Researcher: The target is a bacterial DUF4325 domain-containing protein.

Target sequence: MSDQIKIKVSELIGNQICISADDGQKVYNKIEQLVREGKQVTVSFANVTMMVSLFLNVAIGQLYGSFDEQHIRNQLKVEGLAPDDMELLKRVVDNAKKYYPNKKAYDAAWKKESEDEE

Starting minibinder: MSEEDRALLERFRDLPREANEYDKRANNAPISDPAARRAYRREEQSFLRQATELHATPELQRILQ

Modelled complex:
Amino acid sequence: MSDQIKIKVSELIGNQICISADDGQKVYNKIEQLVREGKQVTVSFANVTMMVSLFLNVAIGQLYGSFDEQHIRNQLKVEGLAPDDMELLKRVVDNAKKYYPNKKAYDAAWKKESEDEE
Amino acid sequence: MSEEDRALLERFRDLPREANEYDKRANNAPISDPAARRAYRREEQSFLRQATELHATPELQRILQ
Repeated sequence: MSDQIKIKVSELIGNQICISADDGQKVYNKIEQLVREGKQVTVSFANVTMMVSLFLNVAIGQLYGSFDEQHIRNQLKVEGLAPDDMELLKRVVDNAKKYYPNKKAYDAAWKKESEDEE
Repeated sequence: MSEEDRALLERFRDLPREANEYDKRANNAPISDPAARRAYRREEQSFLRQATELHATPELQRILQ
């Protein structure tokens, strides 16, 4: 087992509501950094009172644009989600797995405005 | 729990669900129709603003503690 790191989302973003793309990007950036360092990452949603797909698309879904699915499955775990939020996450992940293979092909053909802003 | 408190909790649950439906619609919009995608994102943000405002109310904060 590699090193284990737990990210407490509410502590990282300073808020109990996970609705902002900016906050989602903070979570994504932290996950991406740790995964590239070879760490095992657990993302905890303990104490989160609201979750929307926009946040999860940015925080988690975007990982499927940076790493392949097996890499994510090997290094990333999520905990602390209520059943409804787990279903939401499953939908986000399923959509991301369809979207990001097409996005790479589109990005290769569509080099105009291709960078994310911070 | 009072009926008023239950109604607030239901609204707090329902607002992000509405936002999520519009995120789904925006993700499914044709790439050739950016105006449709933008309109769905506006609806999504409207529901998110309402959810944020509701979360900030003393009434909901009391219920959630």

Modeller: Every structure and outcome here is computed, and none is measured.

Researcher: What do arginine in place of Asn27 and tyrosine in place of Leu48 do to the binder?

Modeller: The pair ranks worse than the start, which remains the working design. It adds charge to helix 1 and an aromatic ring to helix 2, but neither design docks reliably, so contacts cannot explain the result.

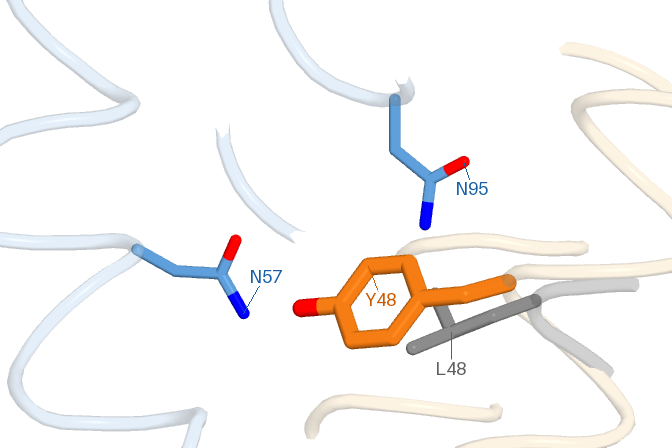
Tyrosine in place of Leu48 near target Asn57 and Asn95, with the old binder overlaid on the new pose, the old side chain gray, the new one orange and target residues blue. Each close-up shows one of several predicted models, with close polar atoms joined by dashes; only those that persist from model to model count as bonds in the text.

Researcher: And isoleucine in place of Phe12, with glutamate in place of Asp23?

Modeller: That is computed to be unfavorable and is dropped. Helix 1 loses a ring and its acid grows longer, with the binder's placement still uncertain.

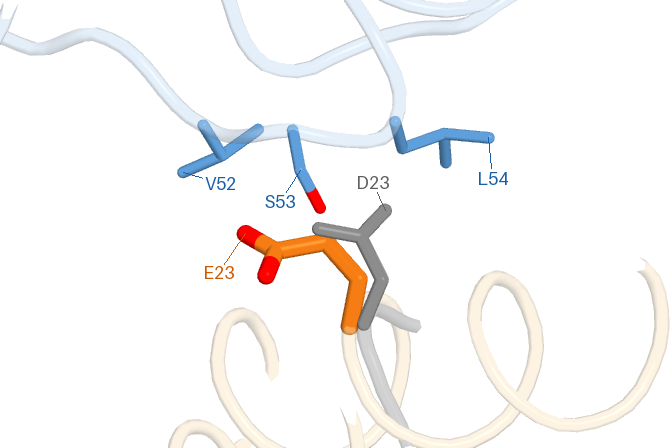
Glutamate in place of Asp23, overlaid near target Val52, Ser53 and Leu54.

Researcher: What about tyrosine in place of Phe12 and phenylalanine in place of Leu48?

Modeller: They are predicted to weaken binding, so neither is kept. Both side chains get larger, but no dependable pose shows why that hurts.

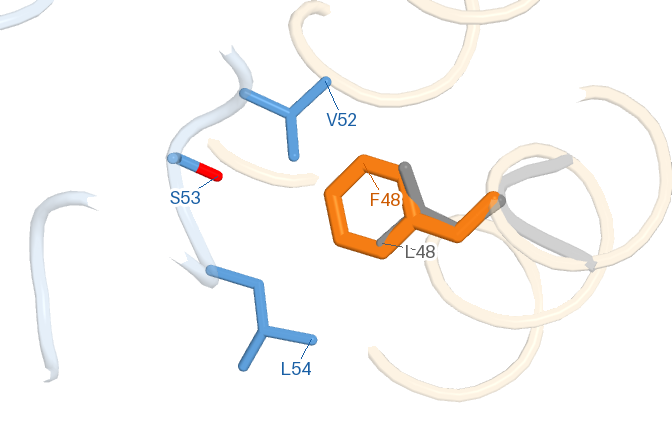
Phenylalanine in place of Leu48, overlaid near target Val52, Ser53 and Leu54.

Researcher: Glutamine in place of His55?

Modeller: It ranks worse, and histidine stays. This helix 2 position remains polar but loses its ring, and the docking is unresolved.

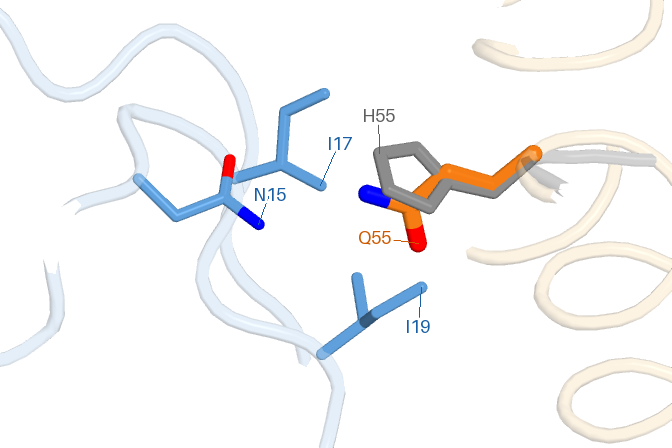
Glutamine in place of His55, overlaid near target Asn15, Ile17 and Ile19.

Researcher: How does alanine in place of Arg17 fare?

Modeller: The mutation is predicted to be damaging and is discarded. Alanine generally suits helices, but without a reliable pose, the role of this helix 1 arginine is unclear.

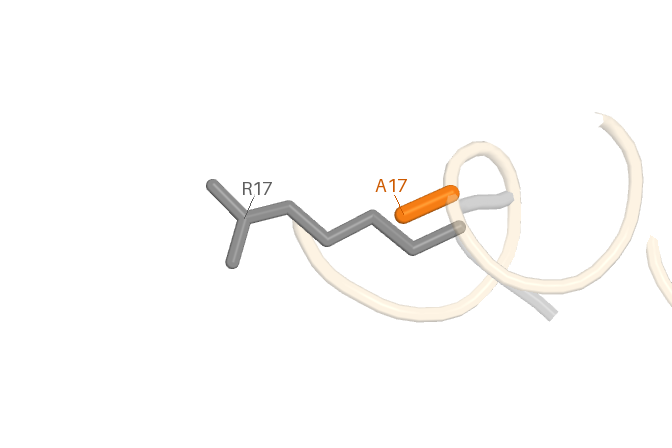
Alanine in place of Arg17, overlaid, with no target residue close enough to draw.

Researcher: Isoleucine in place of Asn20, together with valine in place of Gln45?

Modeller: This step ranks worse and is set aside. Helices 1 and 2 each trade an amide for a branched hydrocarbon that cannot form hydrogen bonds. There are no trustworthy contacts to compare.

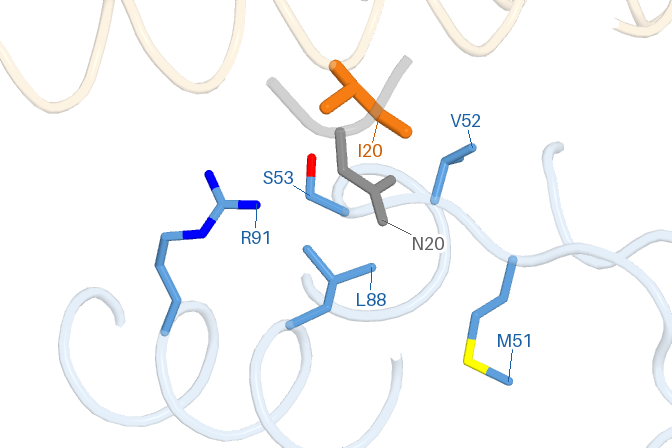
Isoleucine in place of Asn20, with target Met51, Val52, Ser53, Leu88 and Arg91.

Researcher: And methionine in place of Gln45?

Modeller: It is predicted to be tolerated, ranking about level, so the working design stands. A flexible nonpolar side chain here does not settle the docking.

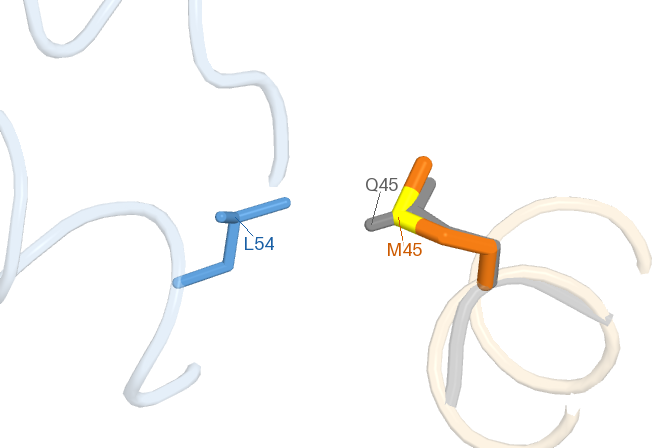
Methionine in place of Gln45, overlaid near target Leu54.

Researcher: What does serine in place of Asp23 do?

Modeller: It is computed to be unfavorable, so aspartate stays. As a lone mutation, it suggests that aspartate's charge or shape matters, though the pose is too uncertain to identify a partner.

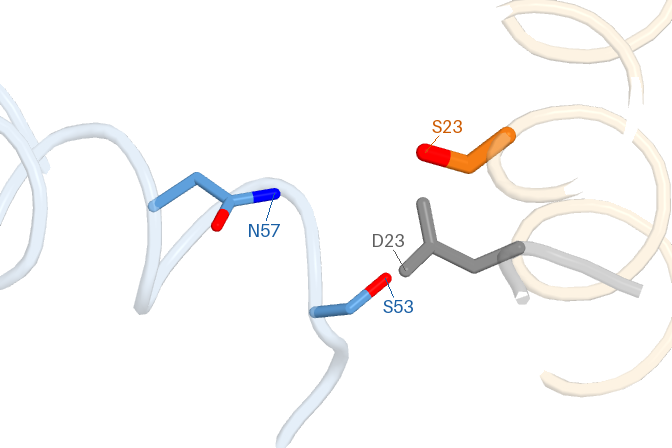
Serine in place of Asp23, with target Ser53 and Asn57.

Researcher: Serine in place of Asn20, plus methionine in place of Glu44?

Modeller: Together they are predicted to weaken binding and are dropped. One shortens a polar side chain and the other removes a helix 2 charge, again without a credible interface to inspect.

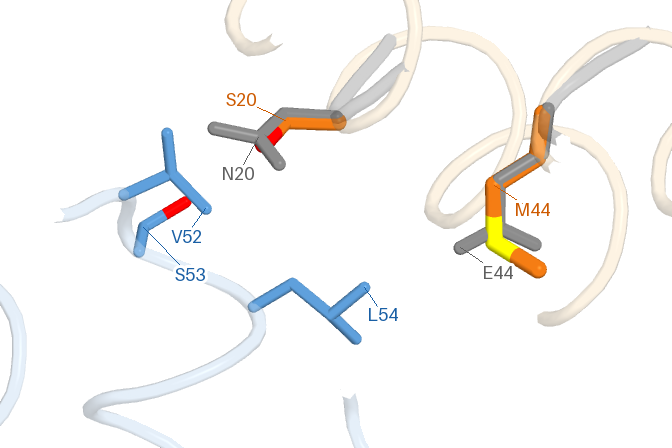
Serine in place of Asn20 and methionine in place of Glu44, overlaid near target Val52, Ser53 and Leu54.

Researcher: What about tyrosine in place of Phe47?

Modeller: It ranks about the same and is not adopted. The tyrosine, on helix 2, makes no consistent contact with the target, which may be why the added hydroxyl matters little.

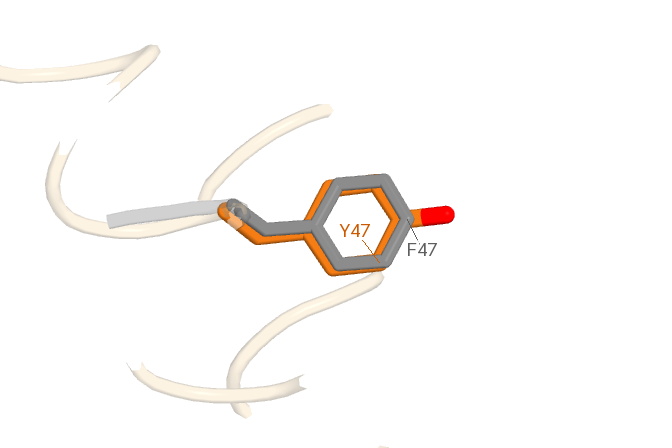
Tyrosine in place of Phe47, overlaid, with no target residue close enough to draw.

Researcher: Methionine in place of Glu18, with valine in place of Ala51?

Modeller: The pair is predicted to be advantageous, and both enter the working design. Met18, on helix 1, has no lasting target contact, while Val51, on helix 2, grazes the target's Ile19 and Met50. Valine may reach that nonpolar patch better than alanine, but neither mutation can be credited separately.

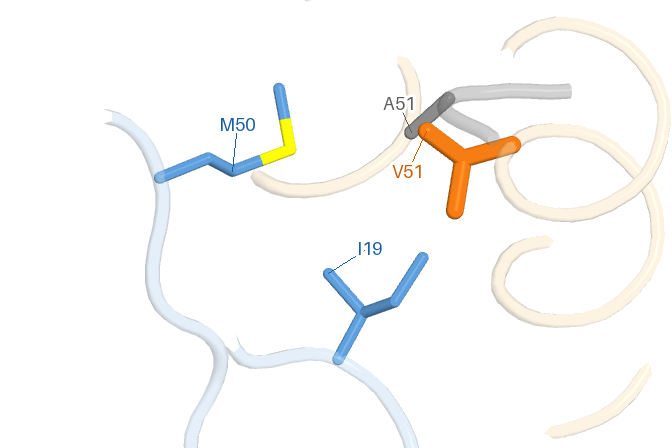
Valine in place of Ala51, with target Ile19 and Met50.

Researcher: And valine in place of Pro16?

Modeller: It is predicted to strengthen binding greatly and is carried forward. Pro16 lies against the target's Met50, whereas Val16 meets the target's Val52 in a shifted pose. The binder's Arg13 now rests on target Met50, and its Val51 settles against target Ile19. Its Asn20 loses a hydrogen bond to target Ser53 and gains one to the backbone of target Met51.

Proline lacks the backbone hydrogen that a helix uses for its internal bonds. Replacing it plausibly makes helix 1 more regular while keeping a nonpolar side chain facing a nonpolar surface.

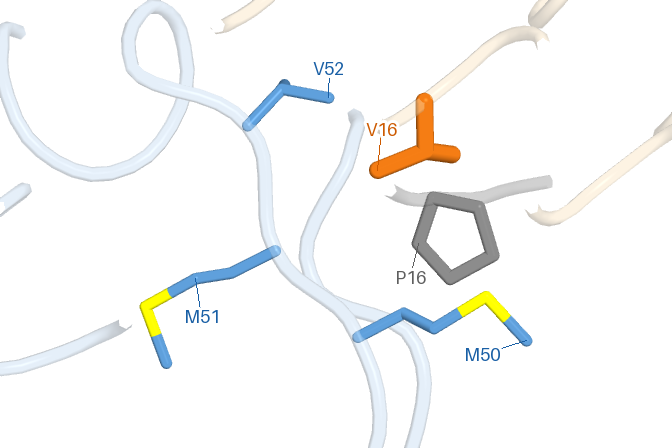
Valine in place of Pro16, with target Met50, Met51 and Val52.

Researcher: What follows from threonine in place of Asp23 and valine in place of Arg41?

Modeller: That step ranks far worse and is rejected. Thr23 still lies against the target's Ser53, but Val41, on helix 2, loses arginine's light touch on target Trp110. The pose moves, and although the binder's Val16 gains target Met50, its Asn20 loses the bond to the target's Met51 backbone and its Lys24 leaves target Arg91. Both new side chains branch near the backbone and remove a charge, so either could be responsible.

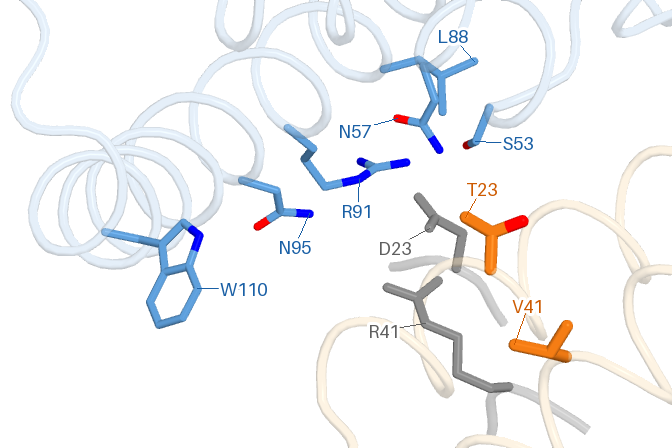
Threonine in place of Asp23 and valine in place of Arg41, with target Ser53, Asn57, Leu88, Arg91, Asn95 and Trp110.

Researcher: Lysine in place of Arg37, and leucine in place of Glu44?

Modeller: They are computed to be strongly unfavorable, and neither is kept. On helix 2, Arg37 skims the target's Glu113 and Glu44 skims the target's Ser53, while their replacements hold no regular contact. The binder's Arg38 even gains a salt bridge to target Glu117, so the contacts do not explain so large a drop.

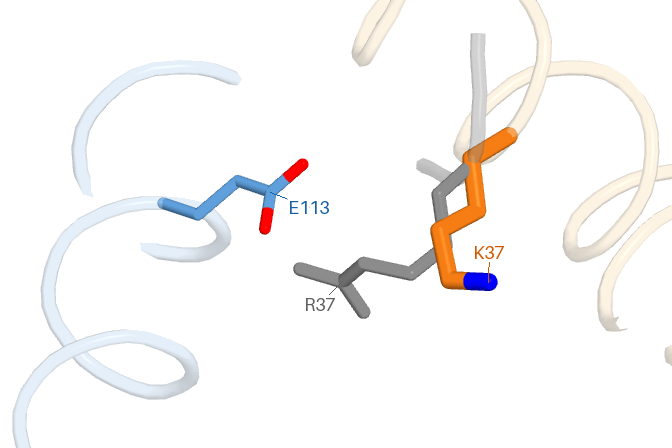
Lysine in place of Arg37, with target Glu113.

Researcher: How about phenylalanine in place of Ala26, with lysine in place of Arg38?

Modeller: This ranks better and becomes the working design. Position 26, on helix 1, has no stable target contact before or after. On helix 2, Arg38's packing against target Glu113 gives way to Lys38's faint contact with target Glu117. Those changes offer no clear reason for the gain, and neither mutation is isolated.

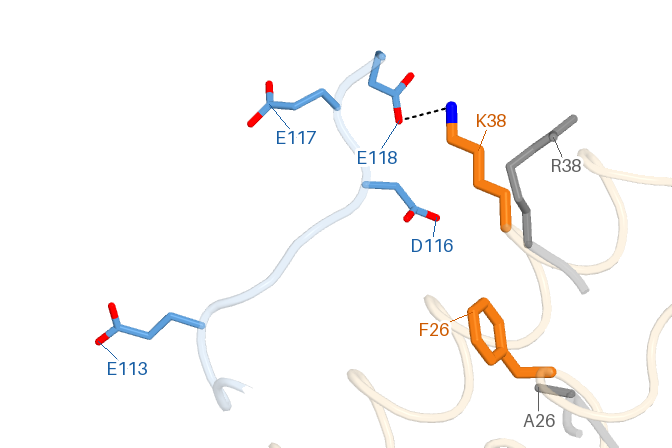
Lysine in place of Arg38 and phenylalanine in place of Ala26, with target Glu113, Asp116, Glu117 and Glu118.

Researcher: Glutamate in place of Arg41, and histidine in place of Glu44?

Modeller: These are predicted to weaken binding sharply and are dropped. Position 41 has no persistent contact in either design, and position 44 brushes target Ser53 in both. Elsewhere, the binder's Asn27 comes away from target Asn95. Reversing a positive charge near the target's acidic end might cause repulsion, but the histidine could also contribute.

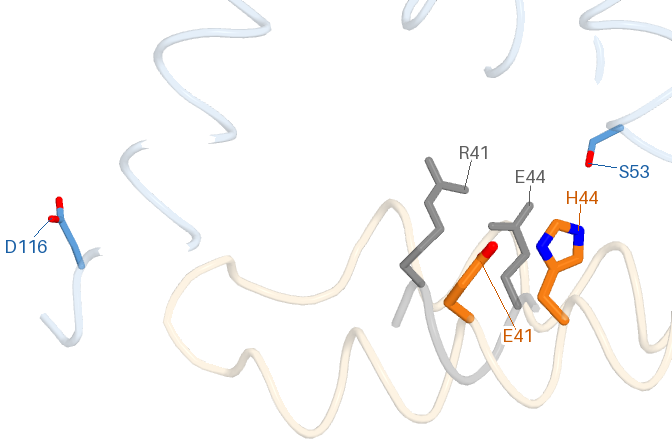
Histidine in place of Glu44 and glutamate in place of Arg41, with target Ser53 and Asp116.

Researcher: What does glycine in place of Pro34 do?

Modeller: It is computed to be favorable and joins the working design. The proline, early in helix 2, has no steady partner, while glycine lightly touches target Glu113. The binder's Ile31, in the preceding loop, gains packing against target Ala109. A more flexible backbone may let that loop settle closer.

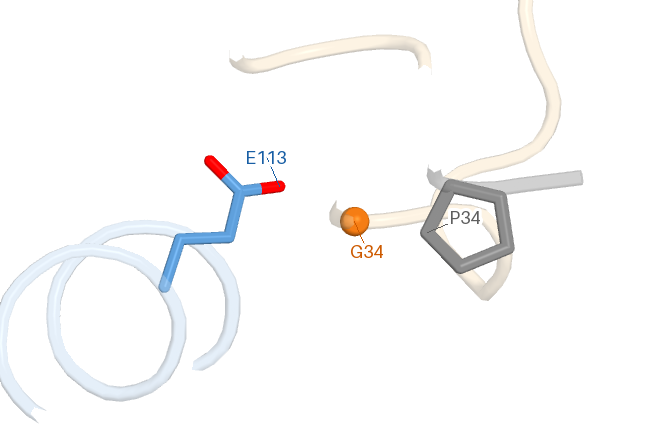
Glycine in place of Pro34, with target Glu113.

Researcher: Histidine in place of Asn20, with methionine in place of His55?

Modeller: The pair is predicted to be severely damaging and is discarded. Asn20 hydrogen-bonds to the target's backbone at Met51 and Ser53, nestles against target Val52 and Leu88, and bonds through its own backbone to target Arg91. His55 rests on the target's Ile17 and Ile19. After the mutations, the binder no longer docks reliably. A ring may not fit asparagine's snug site, though losing His55 could matter too.

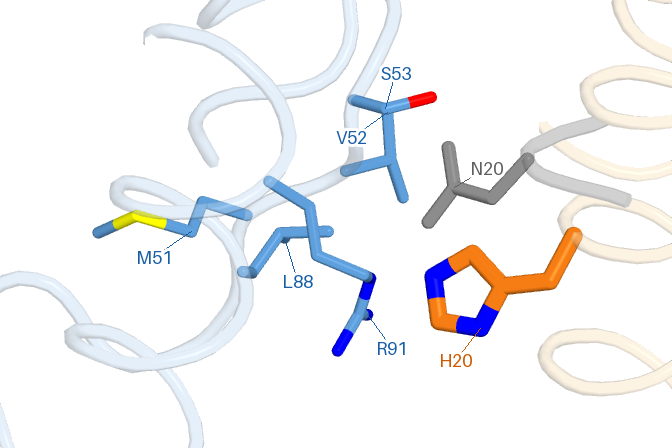
Histidine in place of Asn20, with target Met51, Val52, Ser53, Leu88 and Arg91.

Researcher: And proline in place of Arg41?

Modeller: It ranks far worse, so arginine stays. In the working design Arg41 now lies against the target's Trp110, a contact that proline loses. The binder also loses packing from its Asn20, Asn27 and Ile31 to the target's Val52, Asn95 and Tyr106, respectively. New contacts do not compensate: the binder's Lys24 forms a salt bridge with target Glu87, and its Asn27 meets target Arg91 and hydrogen-bonds to target Asn95. Proline probably distorts helix 2 as well as removing a useful side chain.

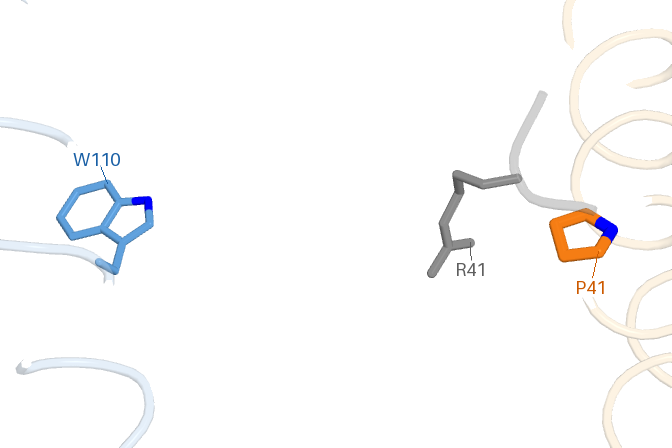
Proline in place of Arg41, with target Trp110.

Researcher: Which design is best overall?

Modeller: The one carrying Val16, Met18, Phe26, Gly34, Lys38 and Val51. It ranks far better than the start, and its interface is predicted with confidence.

Final sequence: MSEEDRALLERFRDLVRMANEYDKRFNNAPISDGAARKAYRREEQSFLRQVTELHATPELQRILQ

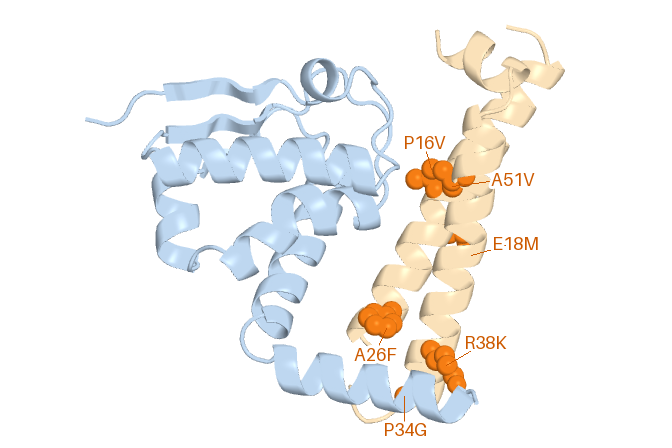
The final complex, with the target pale blue, the binder pale orange and side chains that differ from the start as orange spheres.

Researcher: So what does this target want from a binder?

Modeller: The predictions favor nonpolar packing over the target's Ile17, Ile19, Met50, Val52 and Leu54. The binder supplies it through Phe12, Val16, Leu48, Val51 and Leu64, helped by Arg13 and His55.

In the middle, they favor compact polar side chains. The binder's Asn20 bonds to the target's backbone, and its Asp23 hydrogen-bonds to target Ser53 and forms a salt bridge with target Arg91. Its Lys24 and Asn27 lie against target Arg91 and Asn95.

Toward the target's C-terminus, they favor bulk and positive charge. The binder's Phe26 and Arg41 both meet target Trp110 in the final model, its Ile31 covers target Tyr106 and Ala109, and its Lys38 and Arg42 form salt bridges with target Glu117.

They disfavor proline at binder positions 16, 34 and 41, each shown by a single mutation. Every step replacing the binder's Asn20, Asp23, Arg41 or Glu44 also ranks worse, so the predictions favor keeping them, although the evidence for Asn20 and Glu44 comes only from paired mutations.